Target, isoform 4 of the dual specificity protein phosphatase CDC14A: MAAESGELIGACEFMKDRLYFATLRNRPKSTVNTHYFSIDEELVYENFYADFGPLNLAMVYRYCCKLNKKLKSYSLSRKKIVHYTCFDQRKRANAAFLIGAYAVIYLKKTPEEAYRALLSGSNPPYLPFRDASFGNCTYNLTILDCLQGIRKGLQHGFFDFETFDVDEYEHYEVILFTPLKPTFLISKSIM

Starting binder, a 64-residue minibinder: EEFSEKDLLALGELMMGPRFKELLAKYKKKKEEEDDDDEVKEEFRKEIEKEFEKIKKKIQKKDN

Here is the predicted structure of the unmutated complex.
Amino acid sequence: MAAESGELIGACEFMKDRLYFATLRNRPKSTVNTHYFSIDEELVYENFYADFGPLNLAMVYRYCCKLNKKLKSYSLSRKKIVHYTCFDQRKRANAAFLIGAYAVIYLKKTPEEAYRALLSGSNPPYLPFRDASFGNCTYNLTILDCLQGIRKGLQHGFFDFETFDVDEYEHYEVILFTPLKPTFLISKSIM
Amino acid sequence: EEFSEKDLLALGELMMGPRFKELLAKYKKKKEEEDDDDEVKEEFRKEIEKEFEKIKKKIQKKDN
């Protein structure tokens, strides 16, 4: 699944001639034919220890909204859209998870199909997400594990992005985190 | 079809925030103390599903 430009050689294709995921060494410049974007500095995981992801359901929702807006944008309608990330293993794992989740939720791919797309081309393996346990990690979650979890949540009606209230979810997180703020956790901004 | 342990862990990380850390600590402690991993796993599954229903009620708009 090779792209047209040298920077897209080996990129993962999610929609033919339209949506790609790429790991790039340098920040690309958008062209008349290609729109590049990254969420690496926008959707940032808040760790408790050495954990680095997966990004939570609110971040997945916000990503999907951003990508849907780009795909429906008049000014981008004739361009390839490329979600790019860097070679930082932690950022790359989260970025890949986000577009994989989009594929499961909106492109109606199975977790296995979405994961296969992420492994296409010459892409190195993705770093599994470690848990937030202090000291030794007690479990790891691969991107595939997380995509399978999303599918299960959708199938069982635990969430539905058509009715998802992201502000209420983030408010709920703040309420639960604040009362459970033990001496062992470092508080982030509540506001 | 059924929730695997990995499904529950993934959904916990995605949906529950600090509550999942508390439930995970209980599960790990029981797993170390019990000699029936299947019973402990099923108890954990039930607790997680109960918490998912609470979260669902709080984060989904009533559109219909």

The binder's first helix lay along the target's Asp145–His156 helix and reached toward Pro54, Leu57 and Phe97. Its second helix passed target Tyr139 and Phe177, while its third helix and tail followed the stretch from Gly157 to Tyr172.

All structures and binding effects here were computed, and none has been tested experimentally. Each candidate was compared with the template, meaning the best design up to that point.

## Candidate 1

Lys6→Tyr in the binder produced much looser predicted binding than the starting template. Lys6 had formed a salt bridge with target Asp145 and a hydrogen bond to the backbone of Asn140. Tyrosine cannot supply that charge, which may have mattered in this sequence, but the candidate had no reliable docked structure to inspect.

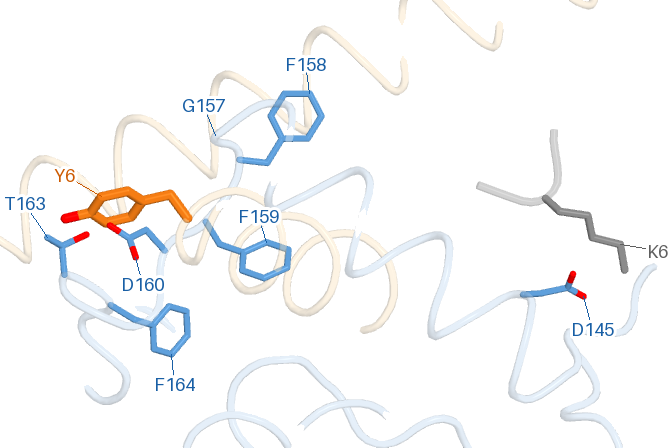
Lys6→Tyr overlaid on the template pose, with target Asp145 and Phe158 drawn; the old side chain is gray, the new one orange and target residues blue. These views use one predicted model apiece and draw its polar contacts as dashes; some don't hold up in repeat predictions, and the text doesn't count them.

## Candidate 2

With Phe3→His + Asp7→Gln + Leu9→Ile, binding dropped sharply, per the model, and the placement became uncertain. Binder Phe3 had rested against target Lys152, His156 and Phe158, Asp7 had paired with Lys152, and Leu9 had touched Tyr139. A more polar ring and a lost charge could both have weakened the hold around Lys152, though neither was tried alone.

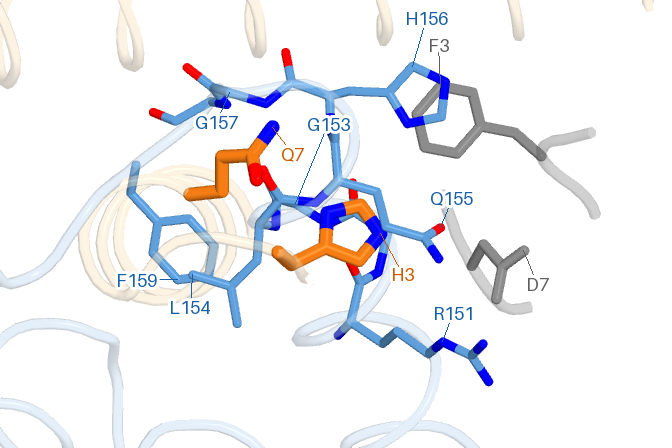
Phe3→His and Asp7→Gln overlaid on the template pose, with target Lys152, His156 and Phe158.

## Candidate 3

When it came to Leu11→Phe, predicted binding stayed about where it was. Binder Leu11 had sat over target Gly149 and Gly153, where the absence of side chains leaves room. The ring kept those contacts and reached Phe158 and Phe159, but the Asp7 salt bridge to target Lys152 disappeared, perhaps offsetting the gain.

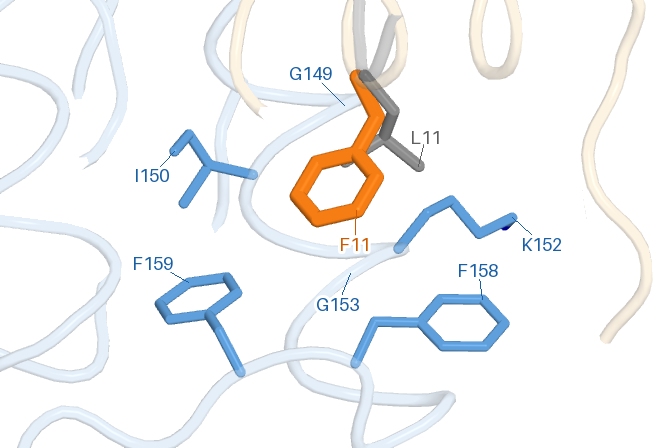
Leu11→Phe with target Gly149, Gly153, Phe158 and Phe159.

## Candidate 4

According to the structural model, Met15→Trp + Ile59→Val left binding essentially unaffected. Binder Trp15 traded methionine's contact with target Phe158 for Leu57, keeping Phe159 and the backbone hydrogen bond to Tyr169. Val59 preserved isoleucine's contacts with target Phe164, Tyr169 and Asp165. Both positions seemed to allow some variation in hydrophobic size.

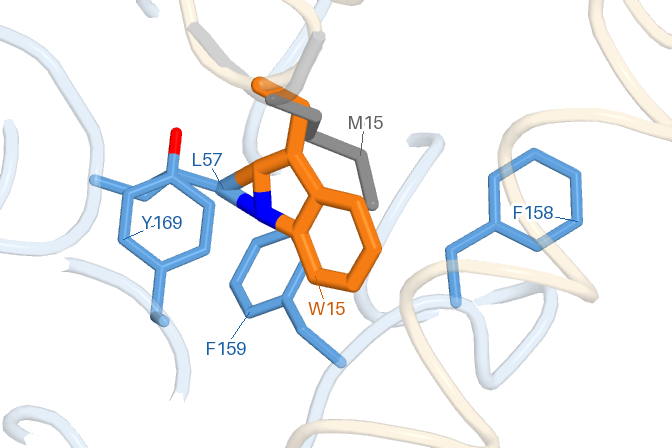
Met15→Trp with target Leu57, Phe158, Phe159 and Tyr169.

## Candidate 5

Asp7→Leu + Ala10→Ile + Leu11→Thr gave far looser predicted binding, with no dependable docking. The replacements removed the charge facing target Lys152, added bulk where binder Ala10 had only grazed Cys146 and Gly149, and put a small polar residue over the glycine patch. Any of these could have been responsible.

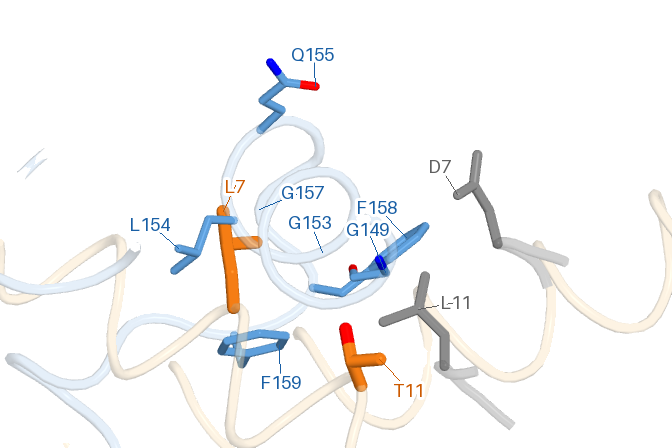
Leu11→Thr and Asp7→Leu overlaid on the template pose, with target Gly149, Gly153 and Phe158.

## Candidate 6

Phe3→Trp was tried, and binding held steady, per the model. Tryptophan covered the same target residues, Lys152, His156 and Phe158, and added a hydrogen bond to His156. Either aromatic side chain apparently suited this spot, and the starting design remained the template.

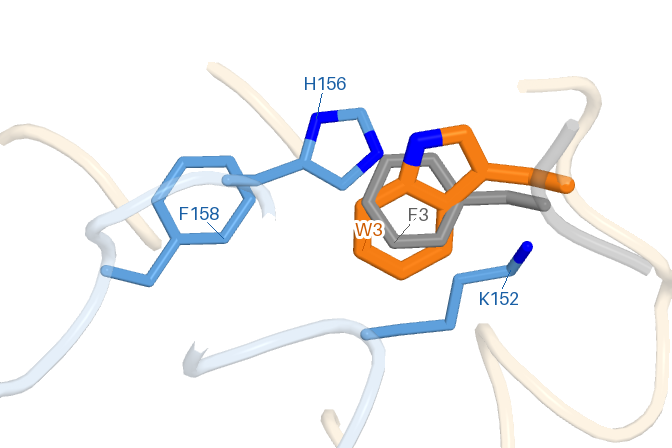
Phe3→Trp with target Lys152, His156 and Phe158.

## Candidate 7

As for Leu14→Ile, predicted binding got better. Binder Leu14 had occupied a pocket formed by target Pro54, Asn56, Phe97 and Ile150. Isoleucine gave up Asn56 but added side-chain contact with Leu57 and Cys146, retaining the backbone hydrogen bonds to Leu57 and Tyr169. Branching closer to the backbone probably fitted this largely nonpolar pocket better. This candidate became the template.

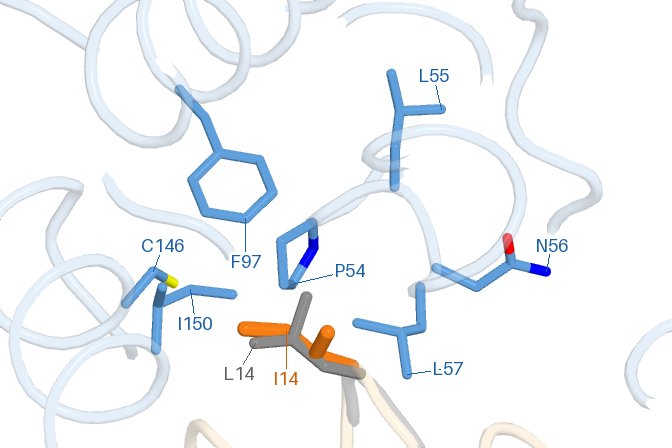
Leu14→Ile with target Pro54, Leu57, Phe97, Cys146 and Ile150.

## Candidate 8

According to the model, Leu9→Asn + Leu11→Asp greatly decreased binding, and no trustworthy complex emerged. The binder's leucines had covered target Tyr139 and Gly153. Burying polar groups there, especially a carboxylate, would likely cost favorable interactions with water and return little.

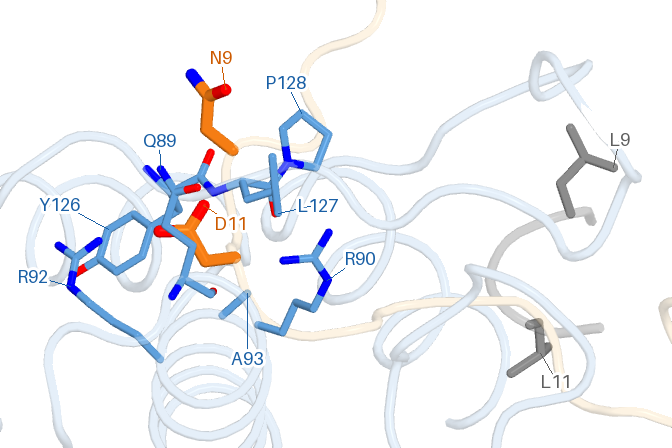
Leu11→Asp and Leu9→Asn overlaid on the template pose, with target Arg90, Arg92 and Tyr126 among the residues drawn.

## Candidate 9

Lys6→Tyr + Glu13→Lys produced much tighter predicted binding than the template. Binder Glu13 had touched target Pro54 and Leu141 and hydrogen-bonded to Tyr139. Lys13 instead made a salt bridge with Asp51 and hydrogen bonds to the backbones of Gly53, Arg130 and Asp131, an oxygen-rich setting well suited to a positive charge. Binder Tyr6 gave up lysine's polar bonds and lay against target Tyr139, Leu141 and Asp145, while Glu5 picked up a hydrogen bond to Tyr139.

Lys6→Tyr alone had fared badly in the starting sequence, so its effect evidently depended on context. Lys13 looked like the main contributor, but it was never isolated, and Ile14 was now present too. Both replacements entered the template.

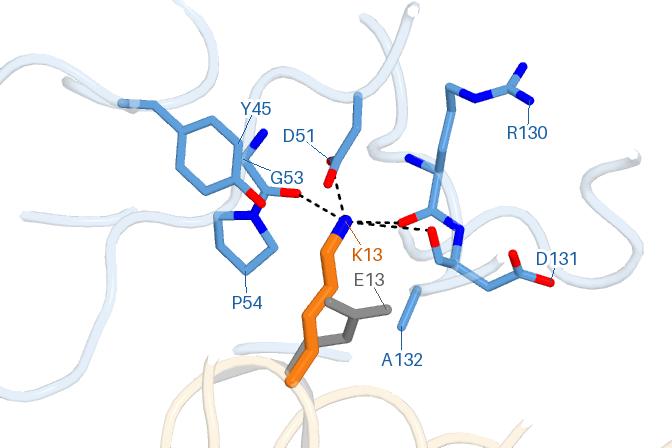
Glu13→Lys with target Asp51, Gly53, Arg130 and Asp131.

## Candidate 10

With Glu5→Asp + Lys61→Glu, binding fell steeply, per the model. Binder Glu5 had reached target Tyr139, and Lys61 had made a backbone hydrogen bond with Thr163. Neither new residue held a lasting contact, and binder Tyr6 also lost Tyr139. Aspartate may have been too short, while glutamate may have been repelled by target Asp165 near the tail.

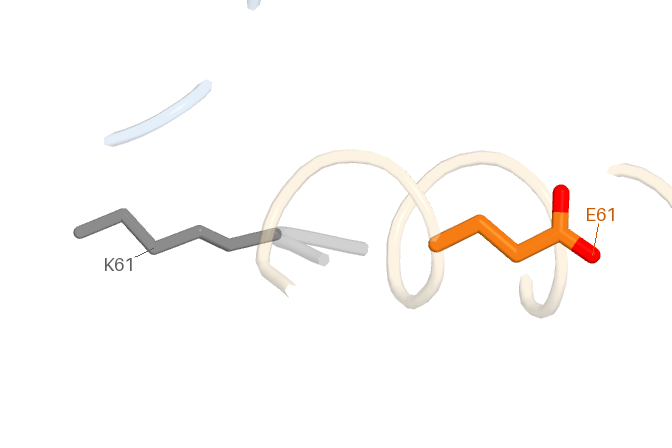
Lys61→Glu with the old binder overlaid on the new pose and no target residue close enough to draw.

## Candidate 11

When it came to Ile14→Val + Lys58→Ser, predicted binding got worse. Binder Val14 kept its backbone bonds and still touched target Pro54 and Leu57, but lost Asn56, Phe97, Cys146 and Ile150. Ser58 touched target Tyr172 as lysine had. An underfilled pocket was the likelier cause, although the serine could have contributed.

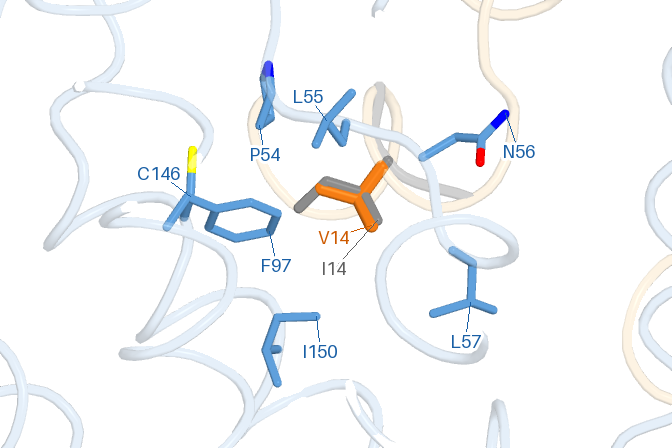
Ile14→Val with target Pro54, Leu57, Phe97, Cys146 and Ile150.

## Candidate 12

According to the model, Ile14→Gly + Met16→His + Arg19→Ile decreased binding severely, leaving the binder's position unresolved. Glycine removed the pocket-filling side chain and tends to destabilize helices. Binder Arg19 had paired with target Glu173, which isoleucine cannot do, while Met16 had only brushed Tyr169 and Glu173. Emptying the pocket was a plausible, though unisolated, explanation.

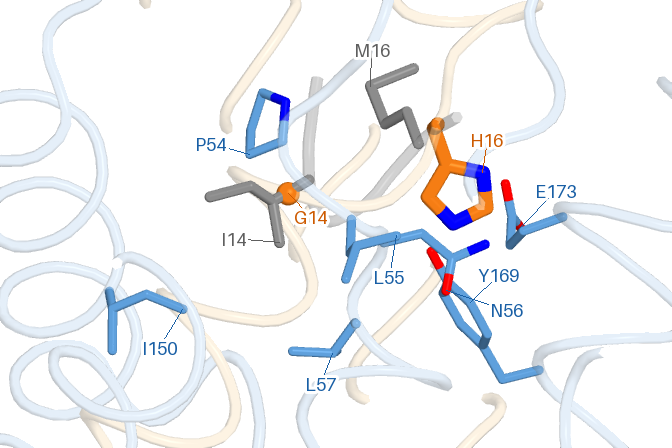
Ile14→Gly and Met16→His overlaid on the template pose, with target Leu57, Ile150, Tyr169 and Glu173.

## Candidate 13

Leu9→Ile + Pro18→Ile + Ile59→Val produced tighter predicted binding than the template. Each kept its predecessor's target contacts and extended them: Ile9 added Leu141 to Tyr139, Ile18 added Phe48 to Phe177, and Val59 added Glu168 to Phe164 and Tyr169. Binder Gln60 also gained a hydrogen bond to target Thr163. Broader nonpolar coverage may have helped, but no single replacement could be credited. All three were carried forward.

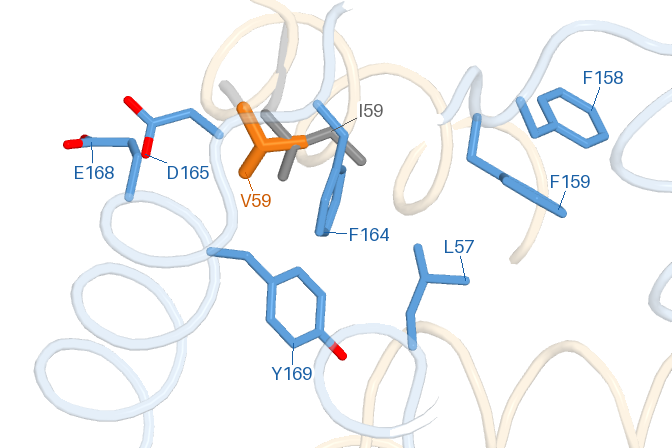
Ile59→Val with target Phe164, Asp165, Glu168 and Tyr169.

## Candidate 14

Asp7→Glu + Ile18→Pro + Arg19→Ile was tried, and binding held about steady, per the model. Binder Glu7 preserved the salt bridge to target Lys152. Pro18 lost Phe48 and Phe177, and Ile19 touched target Ile190 where arginine had touched Phe177. Those losses had little net effect, suggesting that this edge of the interface was forgiving. The template was kept.

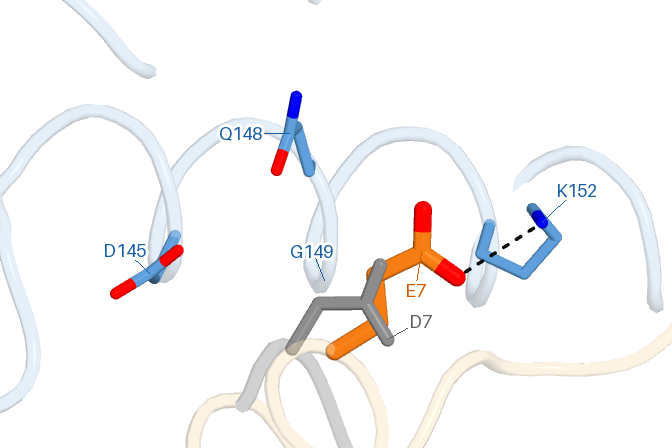
Asp7→Glu with target Gln148 and Lys152.

## Candidate 15

As for Asp7→Glu + Glu49→Leu, predicted binding stayed roughly where it was. Binder Glu7 again touched target Gln148 and paired with Lys152, suggesting that charge mattered more than length. Leu49 met target Phe158 just as glutamate had, with no evident benefit from being more hydrophobic. Neither replacement was adopted.

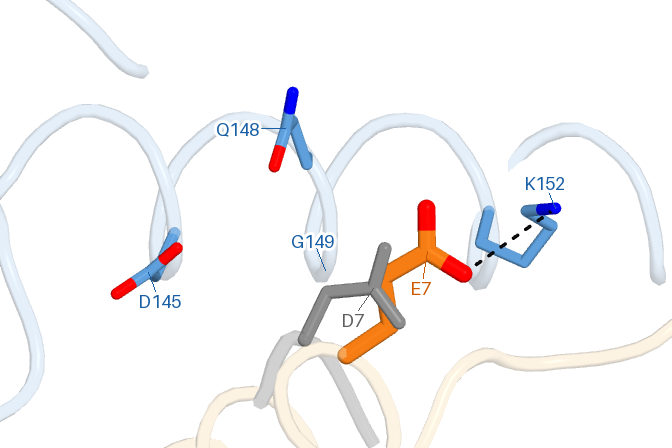
Asp7→Glu with target Asp145, Gln148 and Lys152.

## Candidate 16

According to the model, Phe3→Gln + Asp7→Tyr + Ala10→Ile strongly decreased binding and yielded no credible binding mode. The binder lost both the ring and the negative charge that had engaged target Lys152, and isoleucine may have crowded Cys146, which Ala10 had touched. The pattern resembled candidates 2 and 5, and again the effects could not be separated.

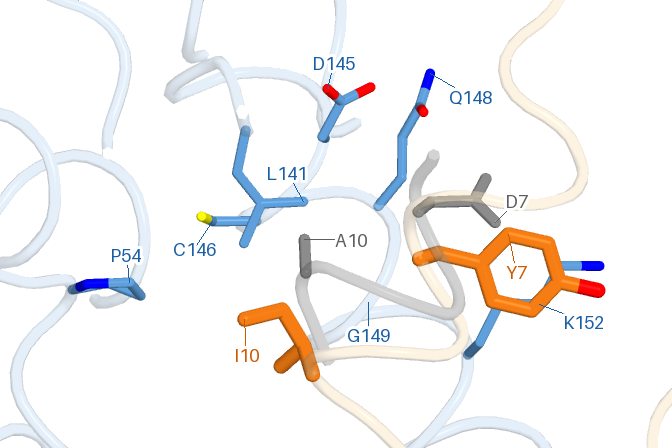
Asp7→Tyr and Ala10→Ile overlaid on the template pose, with target Cys146, Gln148, Gly149 and Lys152.

## The best design and what the target favored

Candidate 13 was the best overall, with a confidently modeled interface and much better predicted binding than the start. It carried Lys6→Tyr + Leu9→Ile + Glu13→Lys + Leu14→Ile + Pro18→Ile + Ile59→Val.

Final binder: EEFSEYDLIALGKIMMGIRFKELLAKYKKKKEEEDDDDEVKEEFRKEIEKEFEKIKKKVQKKDN

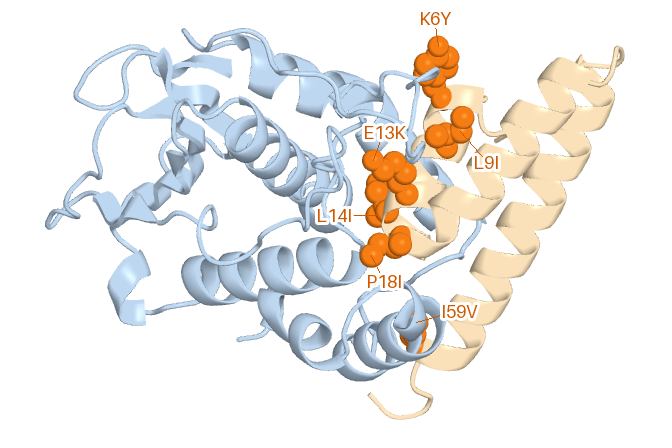
The whole final complex, with the target pale blue, the binder pale orange and side chains that differ from the start as orange spheres.

The predictions favored a first helix anchored by isoleucine at binder position 14, filling the pocket around target Pro54, Leu57, Phe97 and Ile150. Next to it they favored Lys13, facing target Asp51 and nearby backbone oxygens, in combination with Tyr6. Binder position 3 accepted phenylalanine or tryptophan, and position 7 accepted either acidic residue opposite target Lys152. Hydrophobic side chains suited binder positions 9, 11, 15 and 59, while positions 18, 19 and 49 looked more permissive.

The predictions argued against shrinking binder residue 14, enlarging Ala10, removing the charge at 7, making 3, 9 or 11 polar, or shortening Glu5 while making 61 acidic. Those warnings came from combined replacements, so each is tentative. The clearest single-replacement warning was against introducing Tyr6 into the otherwise unchanged starting sequence.